A tryptophan in a loop lies within the binding site on the target, a putative DNA polymerase III chi subunit from Alphaproteobacteria. The binder is an 84-residue helical minibinder.

Target sequence: MAEVAFYHLIAWPLERALPKLLERTVESGKRAVVIAGSDARVESLDMVLWTYEADSWLPHGTSRMGHPANQPVWLTMQDENPNGAQFLFLTEGMTSDRLAEYERCFDLFDGNDPQAVQAARERWTACKAAGHDLAYWRQTDQGRWERQA

Starting design: QYHFSYADQQYFIKATEQWQELKKTAGNDKVALLKAKIKVKTEAYEDAKENAENADQLLAKMEQIIKTLKEKLKKQKAKEAAAQ

A model of the two together, with the target as the first chain:
């Protein structure tokens, strides 16, 4: 059994929402793994985490930098936990066979893409059938998160 | 394009760990939290300035972060002074 939260992104794209969630994760003393769907996305998110706010520097690594055991945030395409992360962030419809190993899992999906929304509904159904504890958060027009289920 | 080495990253990992410890004992006082964050980042900057090699991009980034945090502190102090 895992706690899995589905985050329906509307007003904010992944590149704005994900860094803020990761910032809260790291500041709470937890570590994270972020699974992305392509090398290009990993490289894009790597740059975003250095630059998302003028006063930000969110420490993170990828296979290019290495040293996974010391990284507070690990960006990867693989279903792996090399940095001892407590929180898992799934992007772009990625899945994991290791959900139960984490304290919390986050499924971030593009709420403005009907195909992404439908795919997220299918993942929700599969997670529910597997007995996971689910939450569903929808972003307001002001960028706040409201629980819908 | 930012290409920080693992050695560069160590300055921010250390600062993050120090911040995590300070945050445990800090209350919800926004001015105190900003001052503590500035202190930790400034210490990392001074350490990198003295010890890091080929650090121009790292130091420029650290300077930008500290400058922005100081502006936030100034605004927060003004906001609290107006509210008395």
């Amino acid at each position: 059994m895992a706690e899995v939260a589905f985050y329906h992104l509307i007003a904010w794209p992944l590149e704005r929402a994900l860094p803020k969630l990761l910032e809260r994760t790291v500041e709470s003393g937890k570590r994270a793994v972020v699974i992305a769907g392509s090398d290009a996305r990993v490289e894009s998110l790597d740059m975003v985490l250095w630059t998302y706010e003028a006063d930000s520097w969110l420490p993170h690594g990828t296979s290019r930098m290495g040293h996974p055991a010391n990284q507070p945030v690990w960006l990867t395409m693989q279903d792996e936990n090399p940095n001892g992360a407590q929180f898992l962030f799934l992007t772009e419809g990625m899945t994991s066979d290791r959900l139960a190993e984490y304290e919390r899992c986050f499924d971030l999906f593009d709420g403005n893409d009907p195909q992404a929304v439908q795919a997220a509904r299918e993942r929700w159904t599969a997670c529910k059938a597997a007995g996971h504890d689910l939450a569903y958060w929808r972003q307001t027009d002001q960028g706040r998160w409201e629980r819908q289920a | 394009q930012y290409h920080f080495s693992y050695a560069d990253q160590q300055y921010f990992i250390k600062a993050t760990e120090q911040w995590q410890e300070l945050k445990k004992t800090a209350g919800n006082d926004k001015v105190a939290l900003l001052k503590a964050k500035i202190k930790v980042k400034t210490e990392a900057y001074e350490d990198a300035k003295e010890n890091a090699e080929n650090a121009d991009q790292l130091l420029a980034k650290m300077e930008q972060i500290i400058k922005t945090l100081k502006e936030k502190l100034k605004k927060q102090k003004a906001k609290e002074a107006a509210a008395q």

All structures here are predicted by computer, and each outcome is calculated from the modelled interface rather than measured. Substitutions are always in the binder, and each candidate is made from and compared with the best design so far.

## Candidate 1: Phe4Ile

With Phe4Ile, predicted binding goes down. From a loop near the binder's N-terminus, Phe4 rests against target Trp50 and Trp57, whereas isoleucine reaches only Trp50. The smaller, branched side chain probably cannot span both rings.

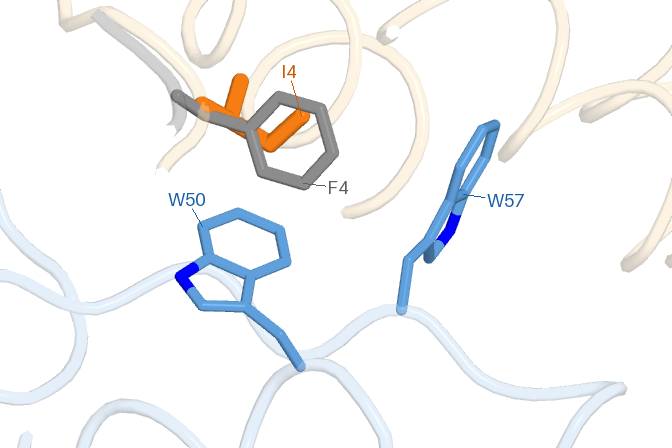
Phe4Ile, with the old side chain in gray, the new one in orange, and target Trp50 and Trp57 in blue. Throughout, dashed lines are the polar contacts of just the one model drawn; the discussion ignores those that don't recur across predictions.

## Candidate 2: Tyr6Arg

Introducing Tyr6Arg brings a steep decline in predicted binding. Tyr6, in binder helix 1, lies against target Met65, His67 and Asn70 and hydrogen bonds to Asn70. The arginine variant cannot be placed reliably on the target, so its contacts are unknown. A flexible, charged chain may be a poor replacement for a ring here.

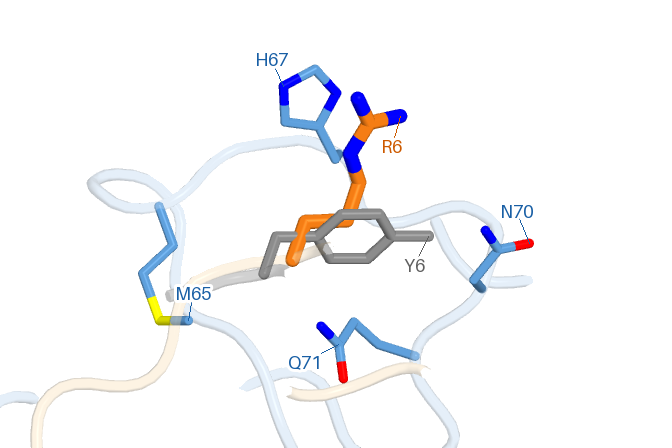
Tyr6Arg beside target Met65, His67, Asn70 and Gln71.

## Candidate 3: Ile13Lys

Against the target, the Ile13Lys variant is predicted to perform far worse than the best design so far. Ile13, in binder helix 1, makes nonpolar contact with target Pro59 and Pro72. No dependable binding arrangement emerges with lysine, plausibly because the proline rings offer nothing to offset its charge.

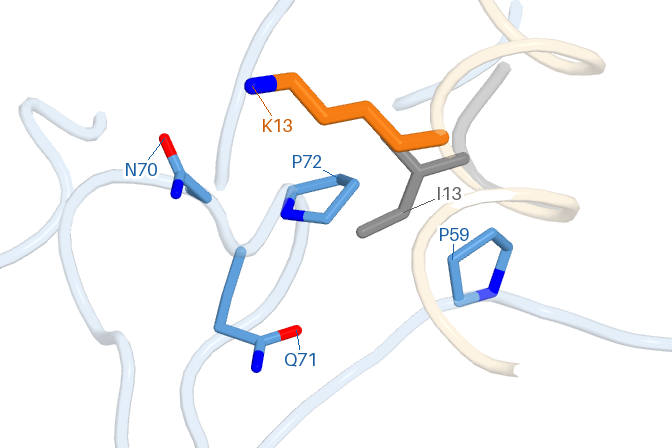
Ile13Lys laid onto the earlier design's pose, with target Pro59, Asn70, Gln71 and Pro72.

## Candidate 4: Tyr6Trp

Tyr6Trp amounts to a gain for predicted binding. Tryptophan keeps the contacts with target Met65, His67 and Asn70 but gives up the hydrogen bond to Asn70. Elsewhere, binder Ala15 now touches target Trp57. A broad aromatic face appears to matter more on this patch than the tyrosine hydroxyl. Tyr6Trp is carried forward.

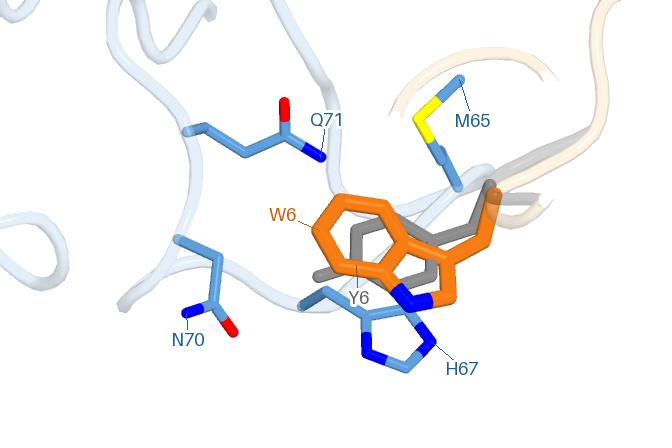
Tyr6Trp beside target Met65, His67, Asn70 and Gln71.

## Candidate 5: Lys41Asp

With Lys41Asp, the modelled complex seems more loosely bound. Both side chains meet target Trp57 from binder helix 2, but the variant loses the contact between binder Gln1 and target Met47. One possible cost is that aspartate holds a negative charge close to the electron-rich indole ring.

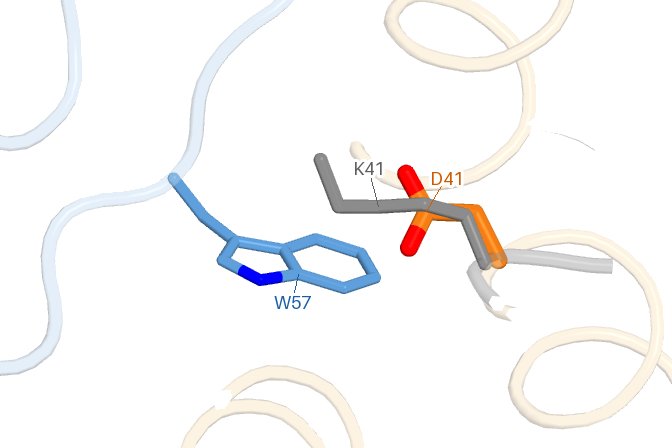
Lys41Asp beside target Trp57.

## Candidate 6: Lys72Gln

Computed binding falls with Lys72Gln. Lys72, in binder helix 3, forms a salt bridge with target Asp55, while neutral glutamine finds no lasting partner. Nearby contacts rearrange: binder Gln64 and Thr68 gain interactions with Asp55, and binder Lys61 trades a hydrogen bond to the backbone of target Trp50 for one to that of Ala54. These gains apparently do not make up for the missing charge pair.

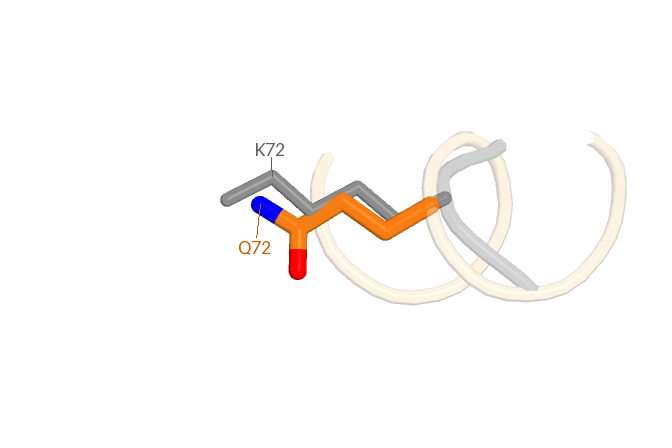
Lys72Gln, with the old binder laid onto the new pose.

## Candidate 7: Trp6Lys

Introducing Trp6Lys gives a large drop in expected binding. Tryptophan covers target Met65, His67 and Asn70, but the lysine variant has no trustworthy position on the target. The result echoes arginine at this position and suggests that a long, positively charged chain cannot stand in for an aromatic surface.

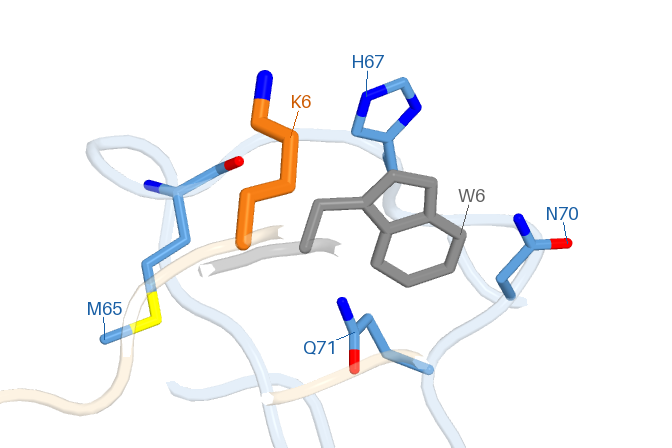
Trp6Lys beside target Met65, His67, Asn70 and Gln71.

## Candidate 8: Ala15Leu

In the predictions, the Ala15Leu variant performs far worse than the best design so far. Like alanine, leucine touches target Trp57 from binder helix 1. However, binder Ile13 parts from target Pro72, binder Ile65 parts from Trp57, and binder Gln64 loses its hydrogen bond to the backbone of target Ala54. The added bulk may wedge the surrounding interface apart.

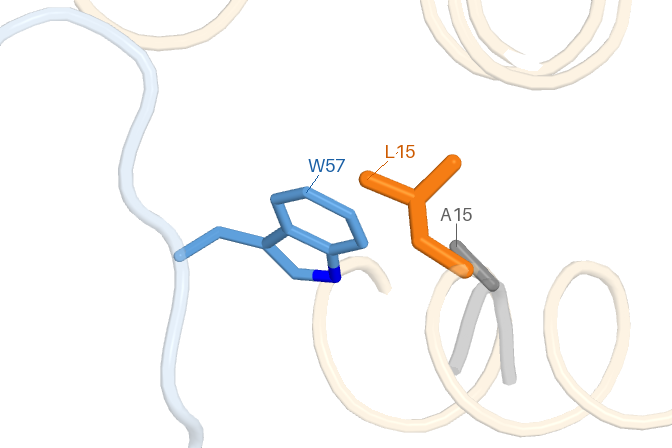
Ala15Leu beside target Trp57.

## Candidate 9: Lys41Met

Lys41Met represents a heavy loss for predicted binding. Methionine meets target Trp57 as lysine does, but the binder as a whole sits differently on the target. The local contact explains neither the shift nor the size of the loss.

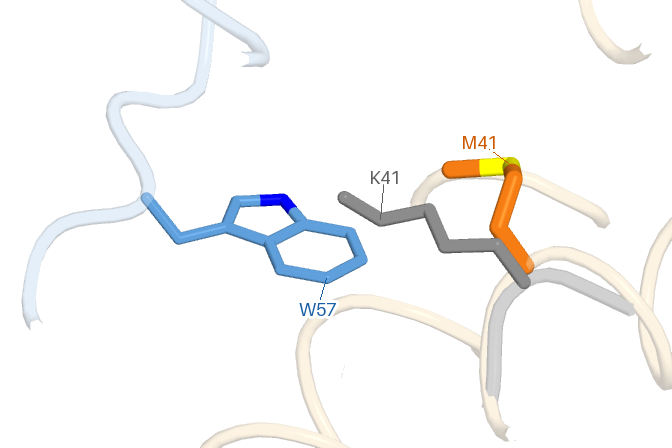
Lys41Met and target Trp57, with the old binder laid onto the new pose.

## Candidate 10: Lys37His

With Lys37His, the predicted complex appears less tightly bound. Lys37, in binder helix 2, only grazes target Glu27, and histidine makes no consistent contact. Target Trp57 gains binder Phe4, Leu58 and Lys61 as neighbours but loses Ala15, while target Trp50 loses binder Gln9 and Phe12. Either this reshuffling or the removal of a positive charge near Glu27 could be responsible.

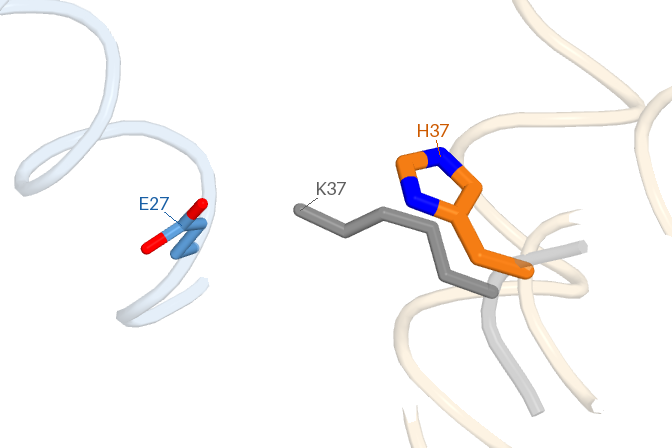
Lys37His near target Glu27.

## Candidate 11: Gln9Phe

Predicted binding goes down sharply with Gln9Phe. Gln9, in binder helix 1, nestles among target Trp50, Pro59 and Met65 and hydrogen bonds to target Gln71 and the backbone of His60. Phenylalanine touches all of these residues but forms neither bond. It probably covers polar groups without satisfying them, a cost that extra nonpolar contact does not repay.

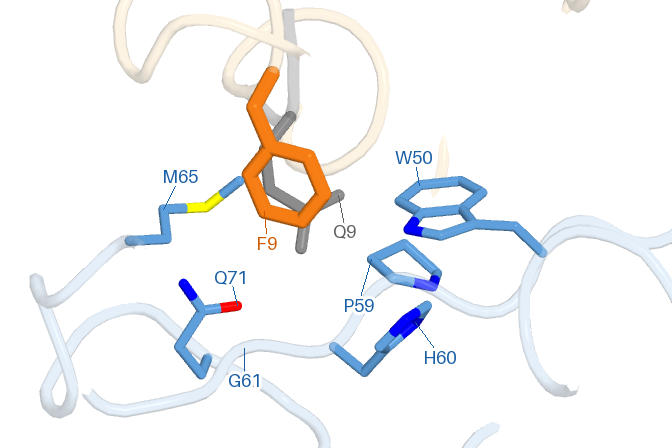
Gln9Phe among target Trp50, Pro59, His60, Gly61, Met65 and Gln71.

## Candidate 12: Lys61Asn

Introducing Lys61Asn produces a large decline in computed binding. From binder helix 3, Lys61 hydrogen bonds to the backbone of target Trp50. Asparagine bonds to target Trp57 instead, and binder Gln64 loses its bond to the backbone of target Ala54. The shorter side chain seems to lack the reach needed for the original backbone partner.

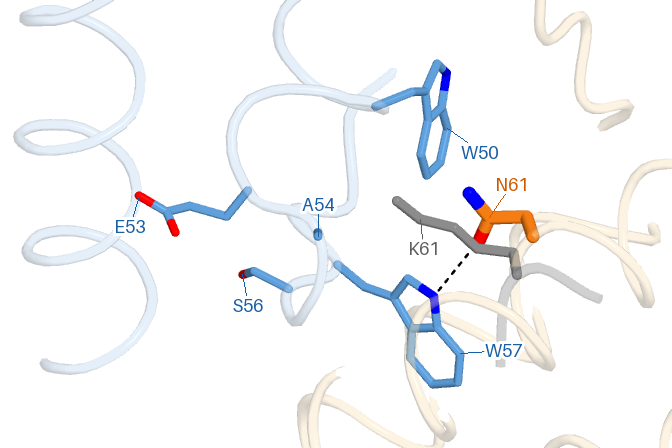
Lys61Asn with target Trp50, Glu53, Ala54, Ser56 and Trp57.

## Candidate 13: Gln20Leu

Against the target, the Gln20Leu variant is predicted to perform better than the best design so far. Gln20, in binder helix 1, hydrogen bonds to the backbone of target Val26 and touches target Gly29. Leucine leans on target Glu27 instead, presumably on its nonpolar carbons. That contact may be worth more than a hydrogen bond for which water can compete. Gln20Leu is carried forward alongside Tyr6Trp.

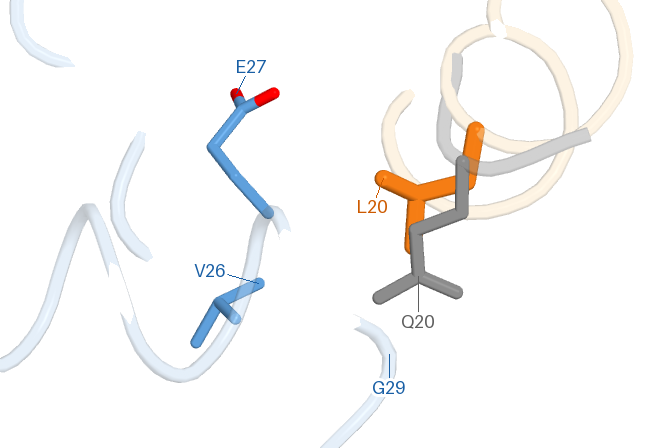
Gln20Leu beside target Val26, Glu27 and Gly29.

## Candidate 14: Trp6Thr

Trp6Thr counts as a major loss for modelled binding. Threonine keeps target His67 but no longer reaches Met65 or Asn70, and nearby binder Gln9 loses contact with target Pro59 and Met65. The large ring therefore seems both to cover its own patch and to help seat its neighbour.

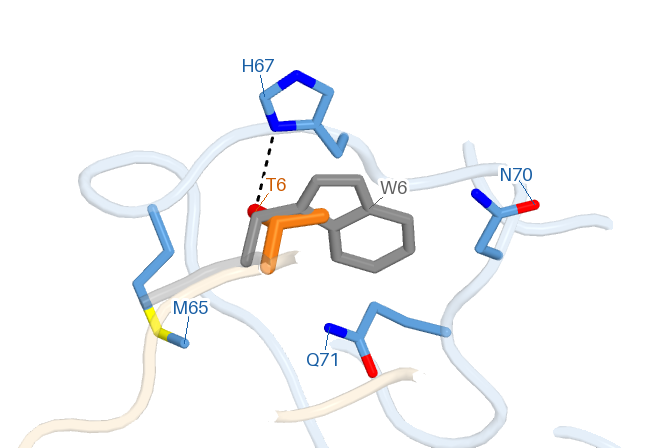
Trp6Thr with target Met65, His67, Asn70 and Gln71.

## Candidate 15: Lys41Thr

With Lys41Thr, the modelled complex seems about as tightly bound as before. Threonine retains the contact with target Trp57, which binder Lys37 and Val40 now also touch. A positive charge thus appears dispensable at binder position 41, although the methionine result shows that not every neutral residue fits. The substitution is not carried forward.

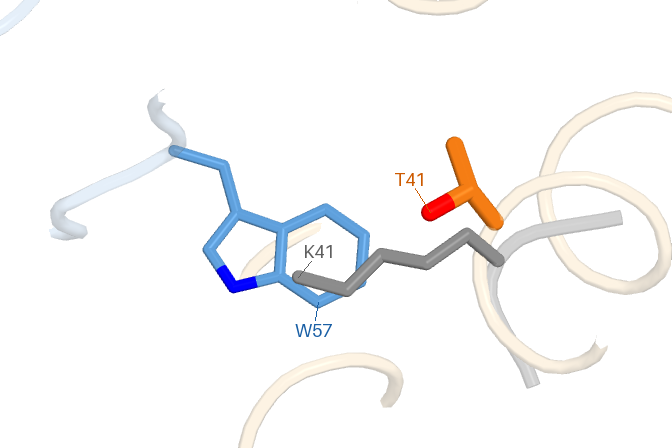
Lys41Thr beside target Trp57.

## Candidate 16: Ile65Val

Predicted binding goes up with Ile65Val. Valine, one carbon smaller, keeps the contacts from binder helix 3 to target Asp55 and Trp57. Elsewhere, binder Lys23 gains a hydrogen bond to the backbone of target Glu27. The smaller side chain may let the binder settle closer, but its own contacts do not explain the gain. Ile65Val is carried forward.

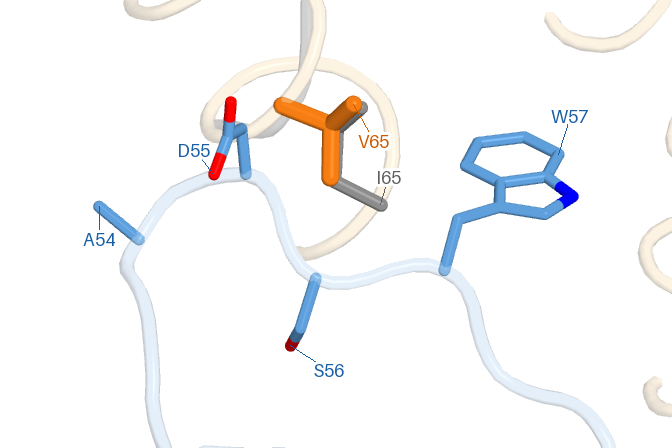
Ile65Val beside target Ala54, Asp55, Ser56 and Trp57.

## Overall result

The best design of the series carries Tyr6Trp + Gln20Leu + Ile65Val. It is predicted to bind far better than the starting design, and its interface is modelled with confidence.

Final design: QYHFSWADQQYFIKATEQWLELKKTAGNDKVALLKAKIKVKTEAYEDAKENAENADQLLAKMEQVIKTLKEKLKKQKAKEAAAQ

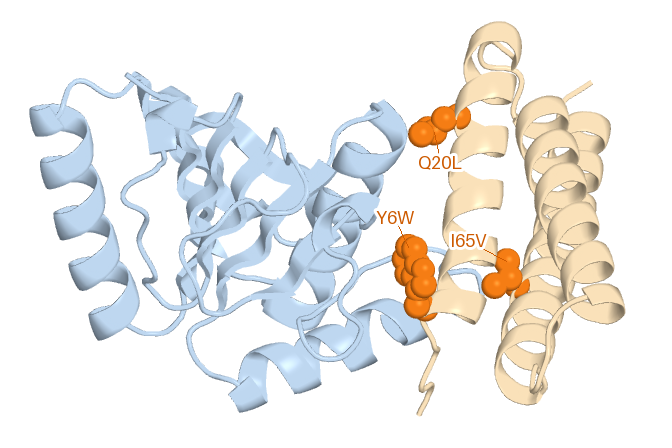
The whole final complex, with the target in pale blue, the binder in pale orange and the side chains that differ from the start as orange spheres.

## What the target wants from a binder

The predictions favor a binder that surrounds target Trp57 without crowding it, here through binder Phe12, Ala15, Lys41, Ala44, Met62 and Val65. Alanine is preferred to leucine at binder position 15, and valine to isoleucine at 65. Position 41 accepts lysine or threonine, but fares worse with aspartate and far worse with methionine.

Toward the binder's N-terminus, they favor phenylalanine over isoleucine at position 4, beside target Trp50, and a large aromatic ring at 6, against target Met65, His67 and Asn70. Binder position 9 suits a hydrogen-bonding glutamine. Nonpolar side chains suit position 13, against target Pro59 and Pro72, and position 20, against target Glu27.

They also favor keeping binder Lys61 to reach the target backbone, Lys72 to pair with target Asp55, and Lys37 rather than histidine. The predictions weigh against positive charge at binder positions 6 and 13, a small residue at 6, a nonpolar ring at 9, and shorter neutral replacements at 61 and 72.